Student: How does a binder grip a surface where aromatic rings and exposed backbone lie between charges of both signs?

Tutor: It has to cover the rings while giving buried polar groups suitable partners. This site belongs to a glutaredoxin from Alteromonadales, and the binder is an 85-residue helical minibinder. All structures and binding effects here are computed, not measured.

Student: The target sequence is MDIMSEIEEHINNNAVIIFMKGTPEQPRCGFSATAVKALIACGETFSFIDILANPEIRAALPAYGDWPTFPQVWANGELIGGGDIVNELNQSGELKEIILEALKSAQIKNVLVDPAQIKQ

The starting binder is GESIEERIEAIVEELPEEAREAVYNGLDIAEKYLDDTLGLVMPKIMAEILAAISGYSEAEQERIEDAVDEIFELVQREKEARRAQ

This is the structural model for those sequences.
Amino acid sequence: MDIMSEIEEHINNNAVIIFMKGTPEQPRCGFSATAVKALIACGETFSFIDILANPEIRAALPAYGDWPTFPQVWANGELIGGGDIVNELNQSGELKEIILEALKSAQIKNVLVDPAQIKQ
Amino acid sequence: GESIEERIEAIVEELPEEAREAVYNGLDIAEKYLDDTLGLVMPKIMAEILAAISGYSEAEQERIEDAVDEIFELVQREKEARRAQ
């Protein structure tokens, strides 16, 4: 499977997924830490990929999403943004609404996706 | 407060010389693609920056990479604001 198809599967099979430096328990940069803490604070399930452990995804995702940097948070197959935008959405309360809508949409379409999820 | 350009310059001024030069080269590349996909060229830009800083410790390289991410996120936000007009 080529890397673009692999990325597409991650994005489409996970209602909410963050591509970050490190893991939610051990983020490796401040922007990833801020973004993942915002997701944790929303209180809903999400998936993650540590791009430091996945160098092919790290190299390809910016072109796939037309977003040059990490972290990247995706919901319902759509890029929400990077660290700054996600933090702004969290501060306004909009992030939780986006996450809940993505989870609702995933239940309607199909379904729960297992890999790399963090339980809240 | 600060304009996006002023925010970018503030970050660049804190970088060591070799990183600063590579970042300016990356910004020149990004300017050519301001109306195009920055994400398409970003792997090339980052690879050149990483090559320029390969002599620093891994911890220093990580800090520089994070600053670079902040810079190019700002560039992307400026692109999107321009496209929204």

Is a first step of Thr37His, Gly39Met and Glu62Gln in the binder a downgrade?

Tutor: Yes, a predicted downgrade, with no reliable pose. Originally, Thr37 touches target Asp66, Gly39 grazes the target around Pro62 and Pro68, and Glu62 pairs with target Arg28. Crowding or the lost charge could be responsible.

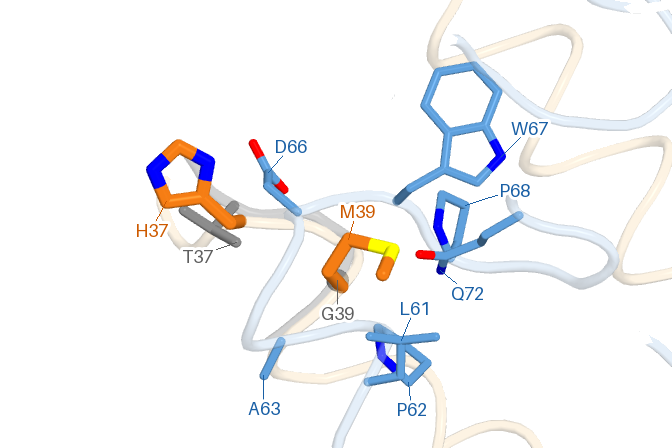
Gly39Met and Thr37His are overlaid on the earlier pose near target Pro62, Asp66 and Pro68, with old side chains gray, new ones orange and target residues blue. These views use one predicted model apiece and draw its polar contacts as dashes; a bond that most other predictions lack is treated as absent in the text.

Student: What do Asp69Lys, Glu73Asp and Arg77Gln do to the strength of the complex?

Tutor: They are predicted to weaken it, leaving its geometry uncertain. These positions share the binder's fourth helix. Asp69 forms a salt bridge with target Lys21, and Arg77 with target Asp84 and Glu88. Lysine at 69 would face a like charge, though no single substitution can be blamed.

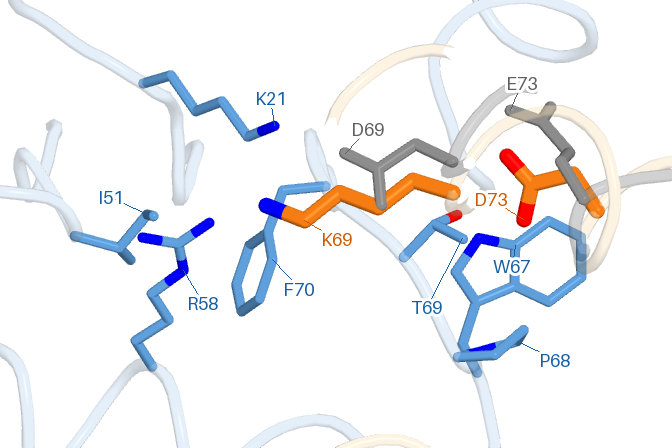
Glu73Asp and Asp69Lys are overlaid on the earlier pose near target Lys21, Trp67 and Thr69.

Student: How would you describe the impact of Leu38Asn with Glu80Gln?

Tutor: Most likely negative, and the model cannot place the binder. Leu38, in the third helix, rests against target Pro68, while Glu80 only brushes target Trp67. Polar asparagine may cover a proline ring poorly.

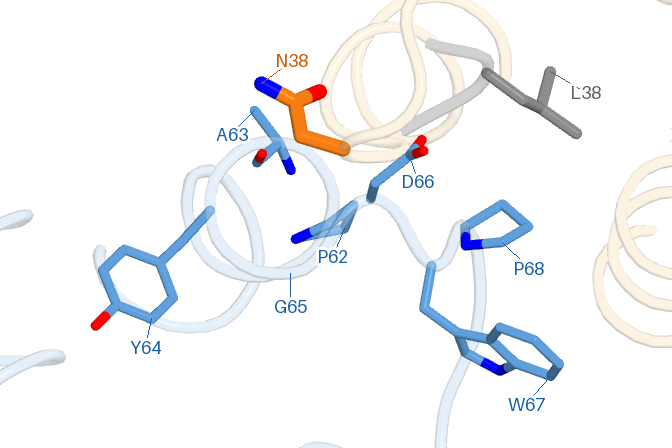
Leu38Asn is overlaid on the earlier pose near target Trp67 and Pro68.

Student: Which way does binding move with Leu40Ala and Glu70Gln?

Tutor: Upward in the prediction, so this becomes the current lead. Alanine largely gives up leucine's contact with target Ala63, while glutamine keeps glutamate's contact with target Phe31. A neutral amide may suit that ring better, but the pair's effects cannot be separated.

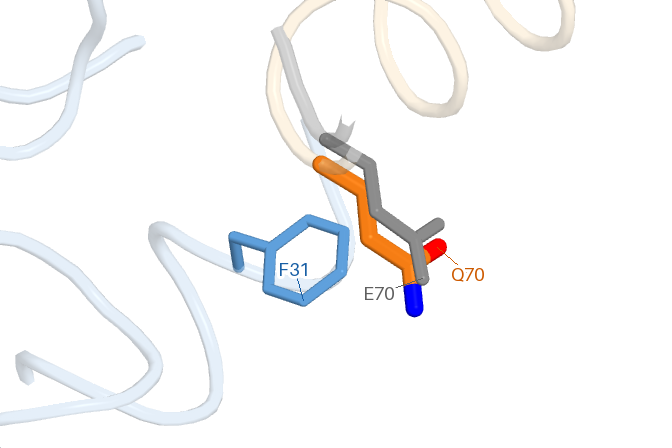
Glu70Gln is shown beside target Phe31.

Student: Should Asp69Gln count as a downgrade?

Tutor: Yes, a large one in the model, with no dependable pose. Aspartate pairs with target Lys21 and touches target Thr69. Glutamine is longer and neutral, which suggests that a short acid matters here.

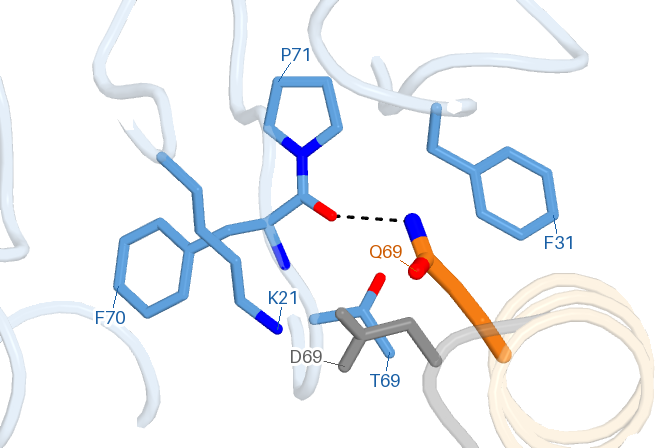
Asp69Gln is shown near target Lys21 and Thr69.

Student: What do Met42Arg, Glu65Trp and Phe72His do to the complex?

Tutor: They weaken it greatly in the prediction, and its arrangement is unresolved. In the lead, Met42 lies against target Pro68, Phe72 grazes that ring, and Glu65 bridges target Lys21 and Arg58. Losing nonpolar cover and charge pairing together may explain it.

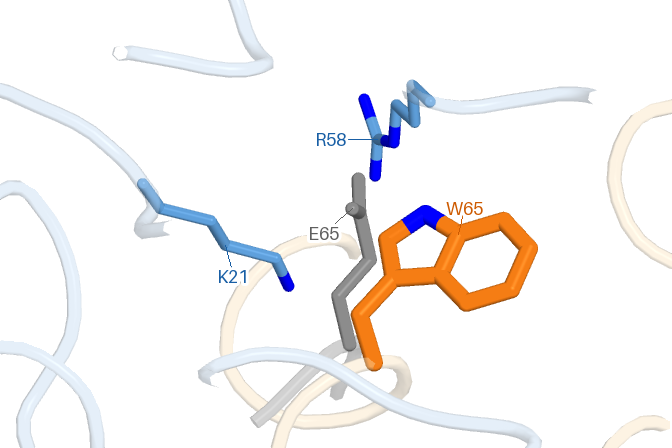
Glu65Trp is overlaid on the earlier pose near target Lys21 and Arg58.

Student: What is the impact of Glu73Asp alone?

Tutor: Strongly positive, the model suggests, and it joins the lead. Glutamate lay against target Trp67, Gly82 and Asp84. The shorter aspartate touches target Phe31 and hydrogen-bonds to Trp67, keeping a bond to the Asp84 backbone despite the like charge nearby. Binder Asp66 and Arg77 gain contacts too, so the helix may seat better. The second step's loss therefore probably came from its other substitutions.

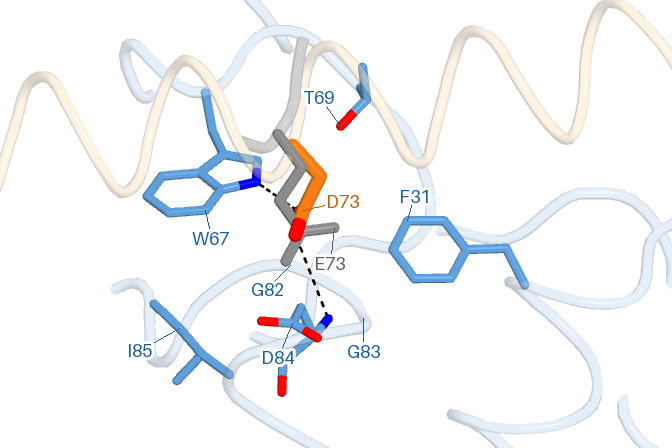
Glu73Asp is shown among target Phe31, Trp67 and Asp84.

Student: In which direction does the binder's Asp66Glu shift binding?

Tutor: Sharply downward, by prediction, with no trustworthy pose. Aspartate touches target Cys29 and hydrogen-bonds to the backbone of target Gly30 and Phe31. Glutamate has the same charge, so its extra carbon probably spoils the fit.

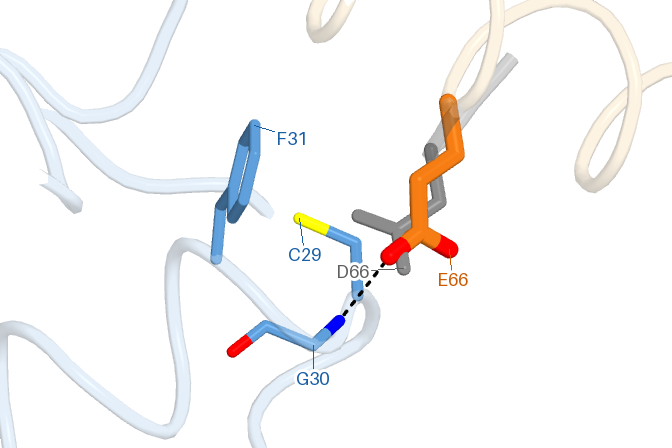
Asp66Glu is shown near target Cys29, Gly30 and Phe31.

Student: Is Gln76His with Arg77Tyr a downgrade?

Tutor: Yes, a severe predicted one, with placement uncertain. Gln76 bonds to the backbone of target Asp66 and contacts target Trp67 and Pro68. Arg77 pairs with target Asp84 and Glu88, salt bridges that tyrosine cannot make.

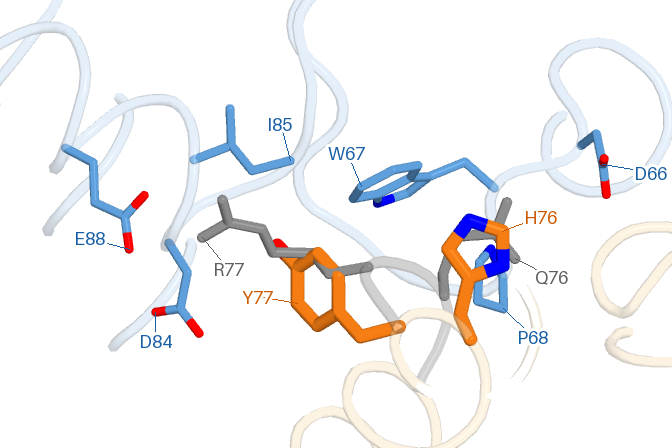
Arg77Tyr and Gln76His are shown near target Trp67, Asp84 and Glu88.

Student: What do Leu38Ile, Gln76Trp and Arg77Glu do to its strength?

Tutor: They are expected to reduce it greatly, and no clear pose emerges. Glutamate at 77 would face two target acids, while tryptophan and isoleucine could disturb the fit around target Pro68.

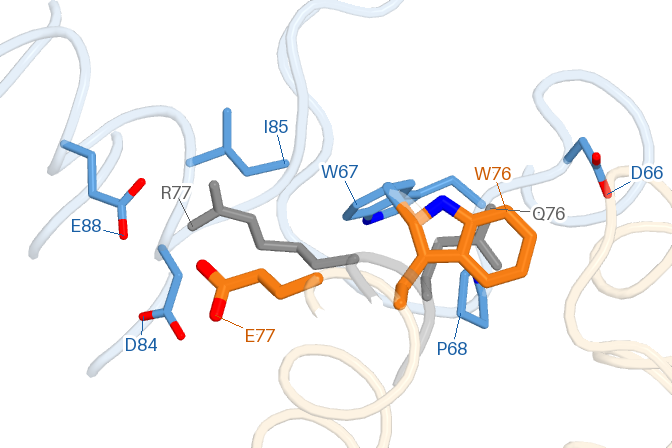
Arg77Glu and Gln76Trp are shown near target Pro68, Asp84 and Glu88.

Student: How would you describe the impact of Met42Val, Arg77Phe and Arg83Met?

Tutor: Very negative, most likely, with no convincing modelled pose. Valine may fall short of target Pro68, and neither replacement can pair with an acid, as Arg83 does with target Asp66. Every step replacing Arg77 so far fares poorly, though none isolates it.

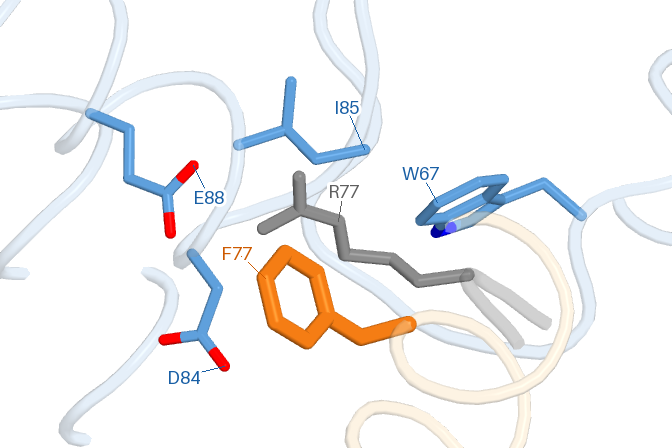
Arg77Phe is shown near target Trp67, Asp84 and Glu88.

Student: Which way does binding go with Glu65Gln, Asp66Pro and Glu80Met?

Tutor: Far downward in the model, which settles on no pose. Glutamine forfeits the salt bridges to target Lys21 and Arg58. Proline lacks aspartate's hydrogen-bonding side chain and may distort the helix, plausibly outweighing any relief from moving Glu80's charge away from target Asp66.

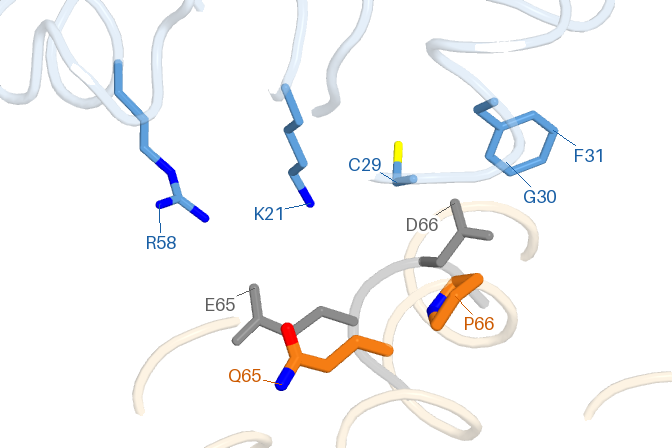
Asp66Pro and Glu65Gln are shown near target Lys21, Gly30 and Arg58.

Student: Are Thr37Asn, Glu80Arg and Arg83Lys a downgrade?

Tutor: No, a predicted upgrade, and all three are carried forward. Asn37, in a loop, keeps threonine's contact with target Asp66 and adds a hydrogen bond to the target Ala63 backbone. Arg80 lies against target Trp67 and removes a like charge near target Asp66, although Lys83 loses arginine's salt bridge to that acid. The gains at 37 and 80 may both contribute.

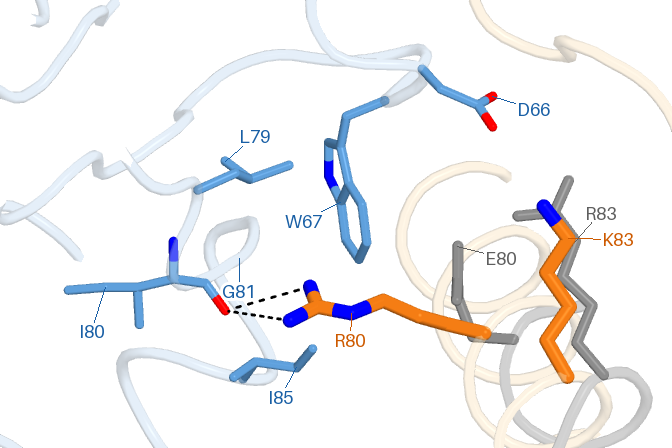
Glu80Arg and Arg83Lys are shown near target Asp66 and Trp67.

Student: What do Asp66Gly, Phe72Tyr and Asp73Glu do to the complex?

Tutor: They weaken it markedly in the prediction. Glycine loses the contacts with target Cys29 and Phe31, while tyrosine, like phenylalanine, only skims target Pro68 and Thr69. Glu73 still bonds to the target backbone but loses the hydrogen bond to target Trp67. This fits a preference for aspartate at both 66 and 73.

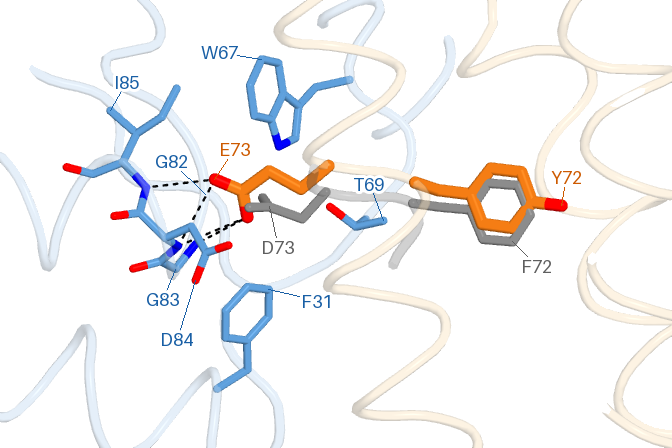
Asp73Glu and Phe72Tyr are shown near target Trp67, Thr69 and Asp84.

Student: What impact do Ala40Arg, Gln70Glu and Leu74Ala have?

Tutor: A negative one, the model indicates. Position 40 still grazes target Ala63 and position 70 still meets target Phe31, but Ala74 loses leucine's contact with target Asp84. Binder Asp66 and Asp73 each lose a bond to the target backbone, hinting at poorer seating despite a new salt bridge to target Lys21.

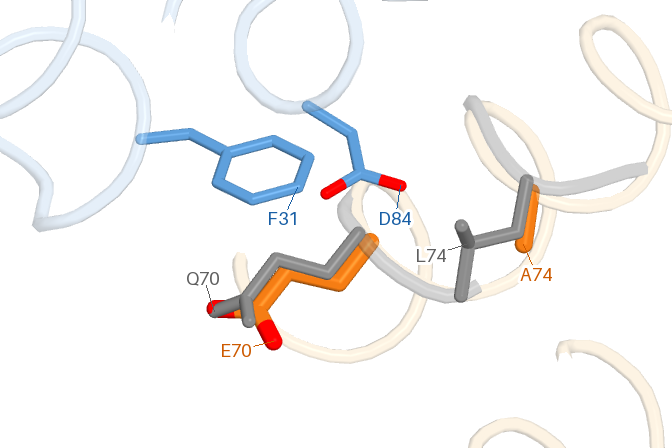
Gln70Glu and Leu74Ala are shown beside target Phe31 and Asp84.

Student: In which direction does the binder's Asp66Trp move binding?

Tutor: Steeply downward, as computed. Tryptophan touches target Gly30 but gives up the Cys29 contact and the bond to the Phe31 backbone. Binder Asp73 and Leu74 also lose contacts with target Asp84, so the bulk may displace the helix.

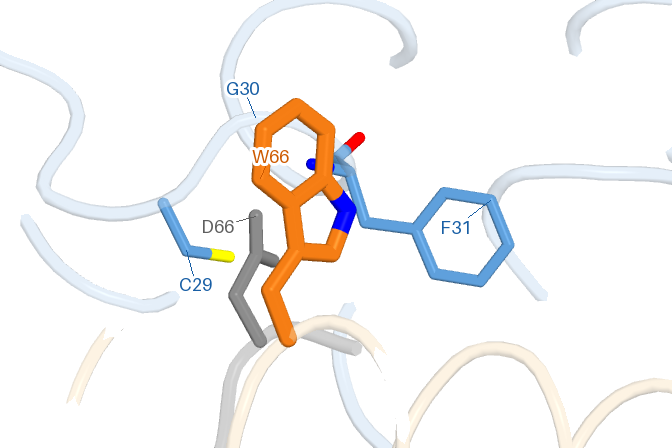
Asp66Trp is shown beside target Cys29, Gly30 and Phe31.

Student: Is the combination of Ala40Asn, Glu62Pro and Lys79Glu a downgrade?

Tutor: No, essentially a lateral move in the prediction, so the lead stays. Position 40 remains at the fringe of target Ala63. Salt bridges from Glu62 to target Arg28 and from Lys79 to target Asp66 disappear, suggesting that both are dispensable.

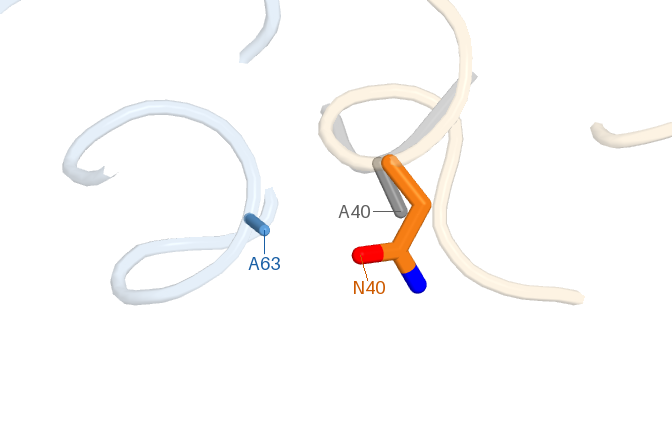
Ala40Asn is shown near target Ala63.

Student: What do Arg20Gln, Gln76Gly and Lys79Ala do to binding strength?

Tutor: They are predicted to raise it, and this becomes the current lead. Position 20 has no lasting target contact either way. Gly76 and Ala79 give up hydrogen bonds and a salt bridge to target Asp66, while binder Asp69 gains a hydrogen bond to target Thr69 and Phe72 settles against it. Less bulk may allow a better fit, but other hydrogen bonds vanish too, and the contacts do not fully explain the gain.

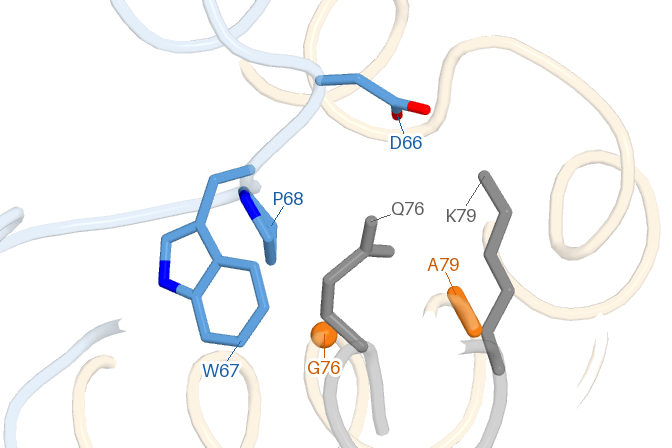
Gln76Gly and Lys79Ala are shown near target Asp66, Trp67 and Pro68.

Student: How would you describe the impact of Asn37Glu?

Tutor: Most likely negligible in the model, and the lead keeps asparagine. Glutamate loses the bond to the target Ala63 backbone, but the binder's Gly39 backbone bonds to target Asp66 and Glu65 pairs with target Lys21, perhaps compensating.

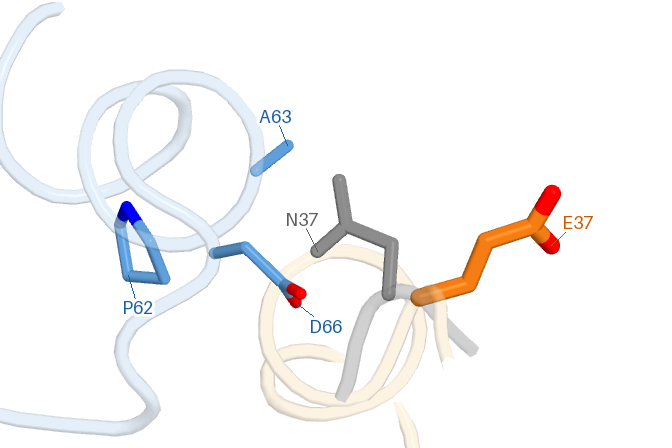
Asn37Glu is shown near target Ala63 and Asp66.

Student: Which design comes out best overall?

Tutor: The one carrying Arg20Gln, Thr37Asn, Leu40Ala, Glu70Gln, Glu73Asp, Gln76Gly, Lys79Ala, Glu80Arg and Arg83Lys. It is predicted to bind far better than the start, with a confidently modelled interface.

Its sequence is GESIEERIEAIVEELPEEAQEAVYNGLDIAEKYLDDNLGAVMPKIMAEILAAISGYSEAEQERIEDAVDQIFDLVGREARARKAQ

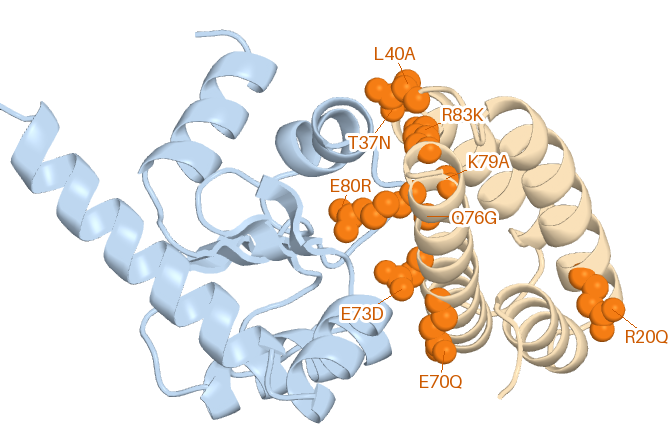
The final complex shows the target in pale blue, the binder in pale orange and side chains that differ from the start as orange spheres.

Student: So what does this target want from a binder?

Tutor: The predictions most clearly favor three short acids on the binder's fourth helix: Asp66 at the target backbone near Gly30, Asp69 beside target Lys21, and Asp73 at the backbone of target Gly83 and Asp84.

With support only from combined substitutions, they also favor Arg77 facing target Asp84 and Glu88, Arg80 against target Trp67, neutral Gln70 by target Phe31, Leu74 by target Asp84, and nonpolar Leu38, Met42 and Phe72 around target Pro68. Position 76 can be small, and positions 37, 40, 62 and 79 appear more forgiving. The predictions argue against lengthening the three aspartates, removing the charge at 69 or 77, and putting bulky rings at 66 or 76.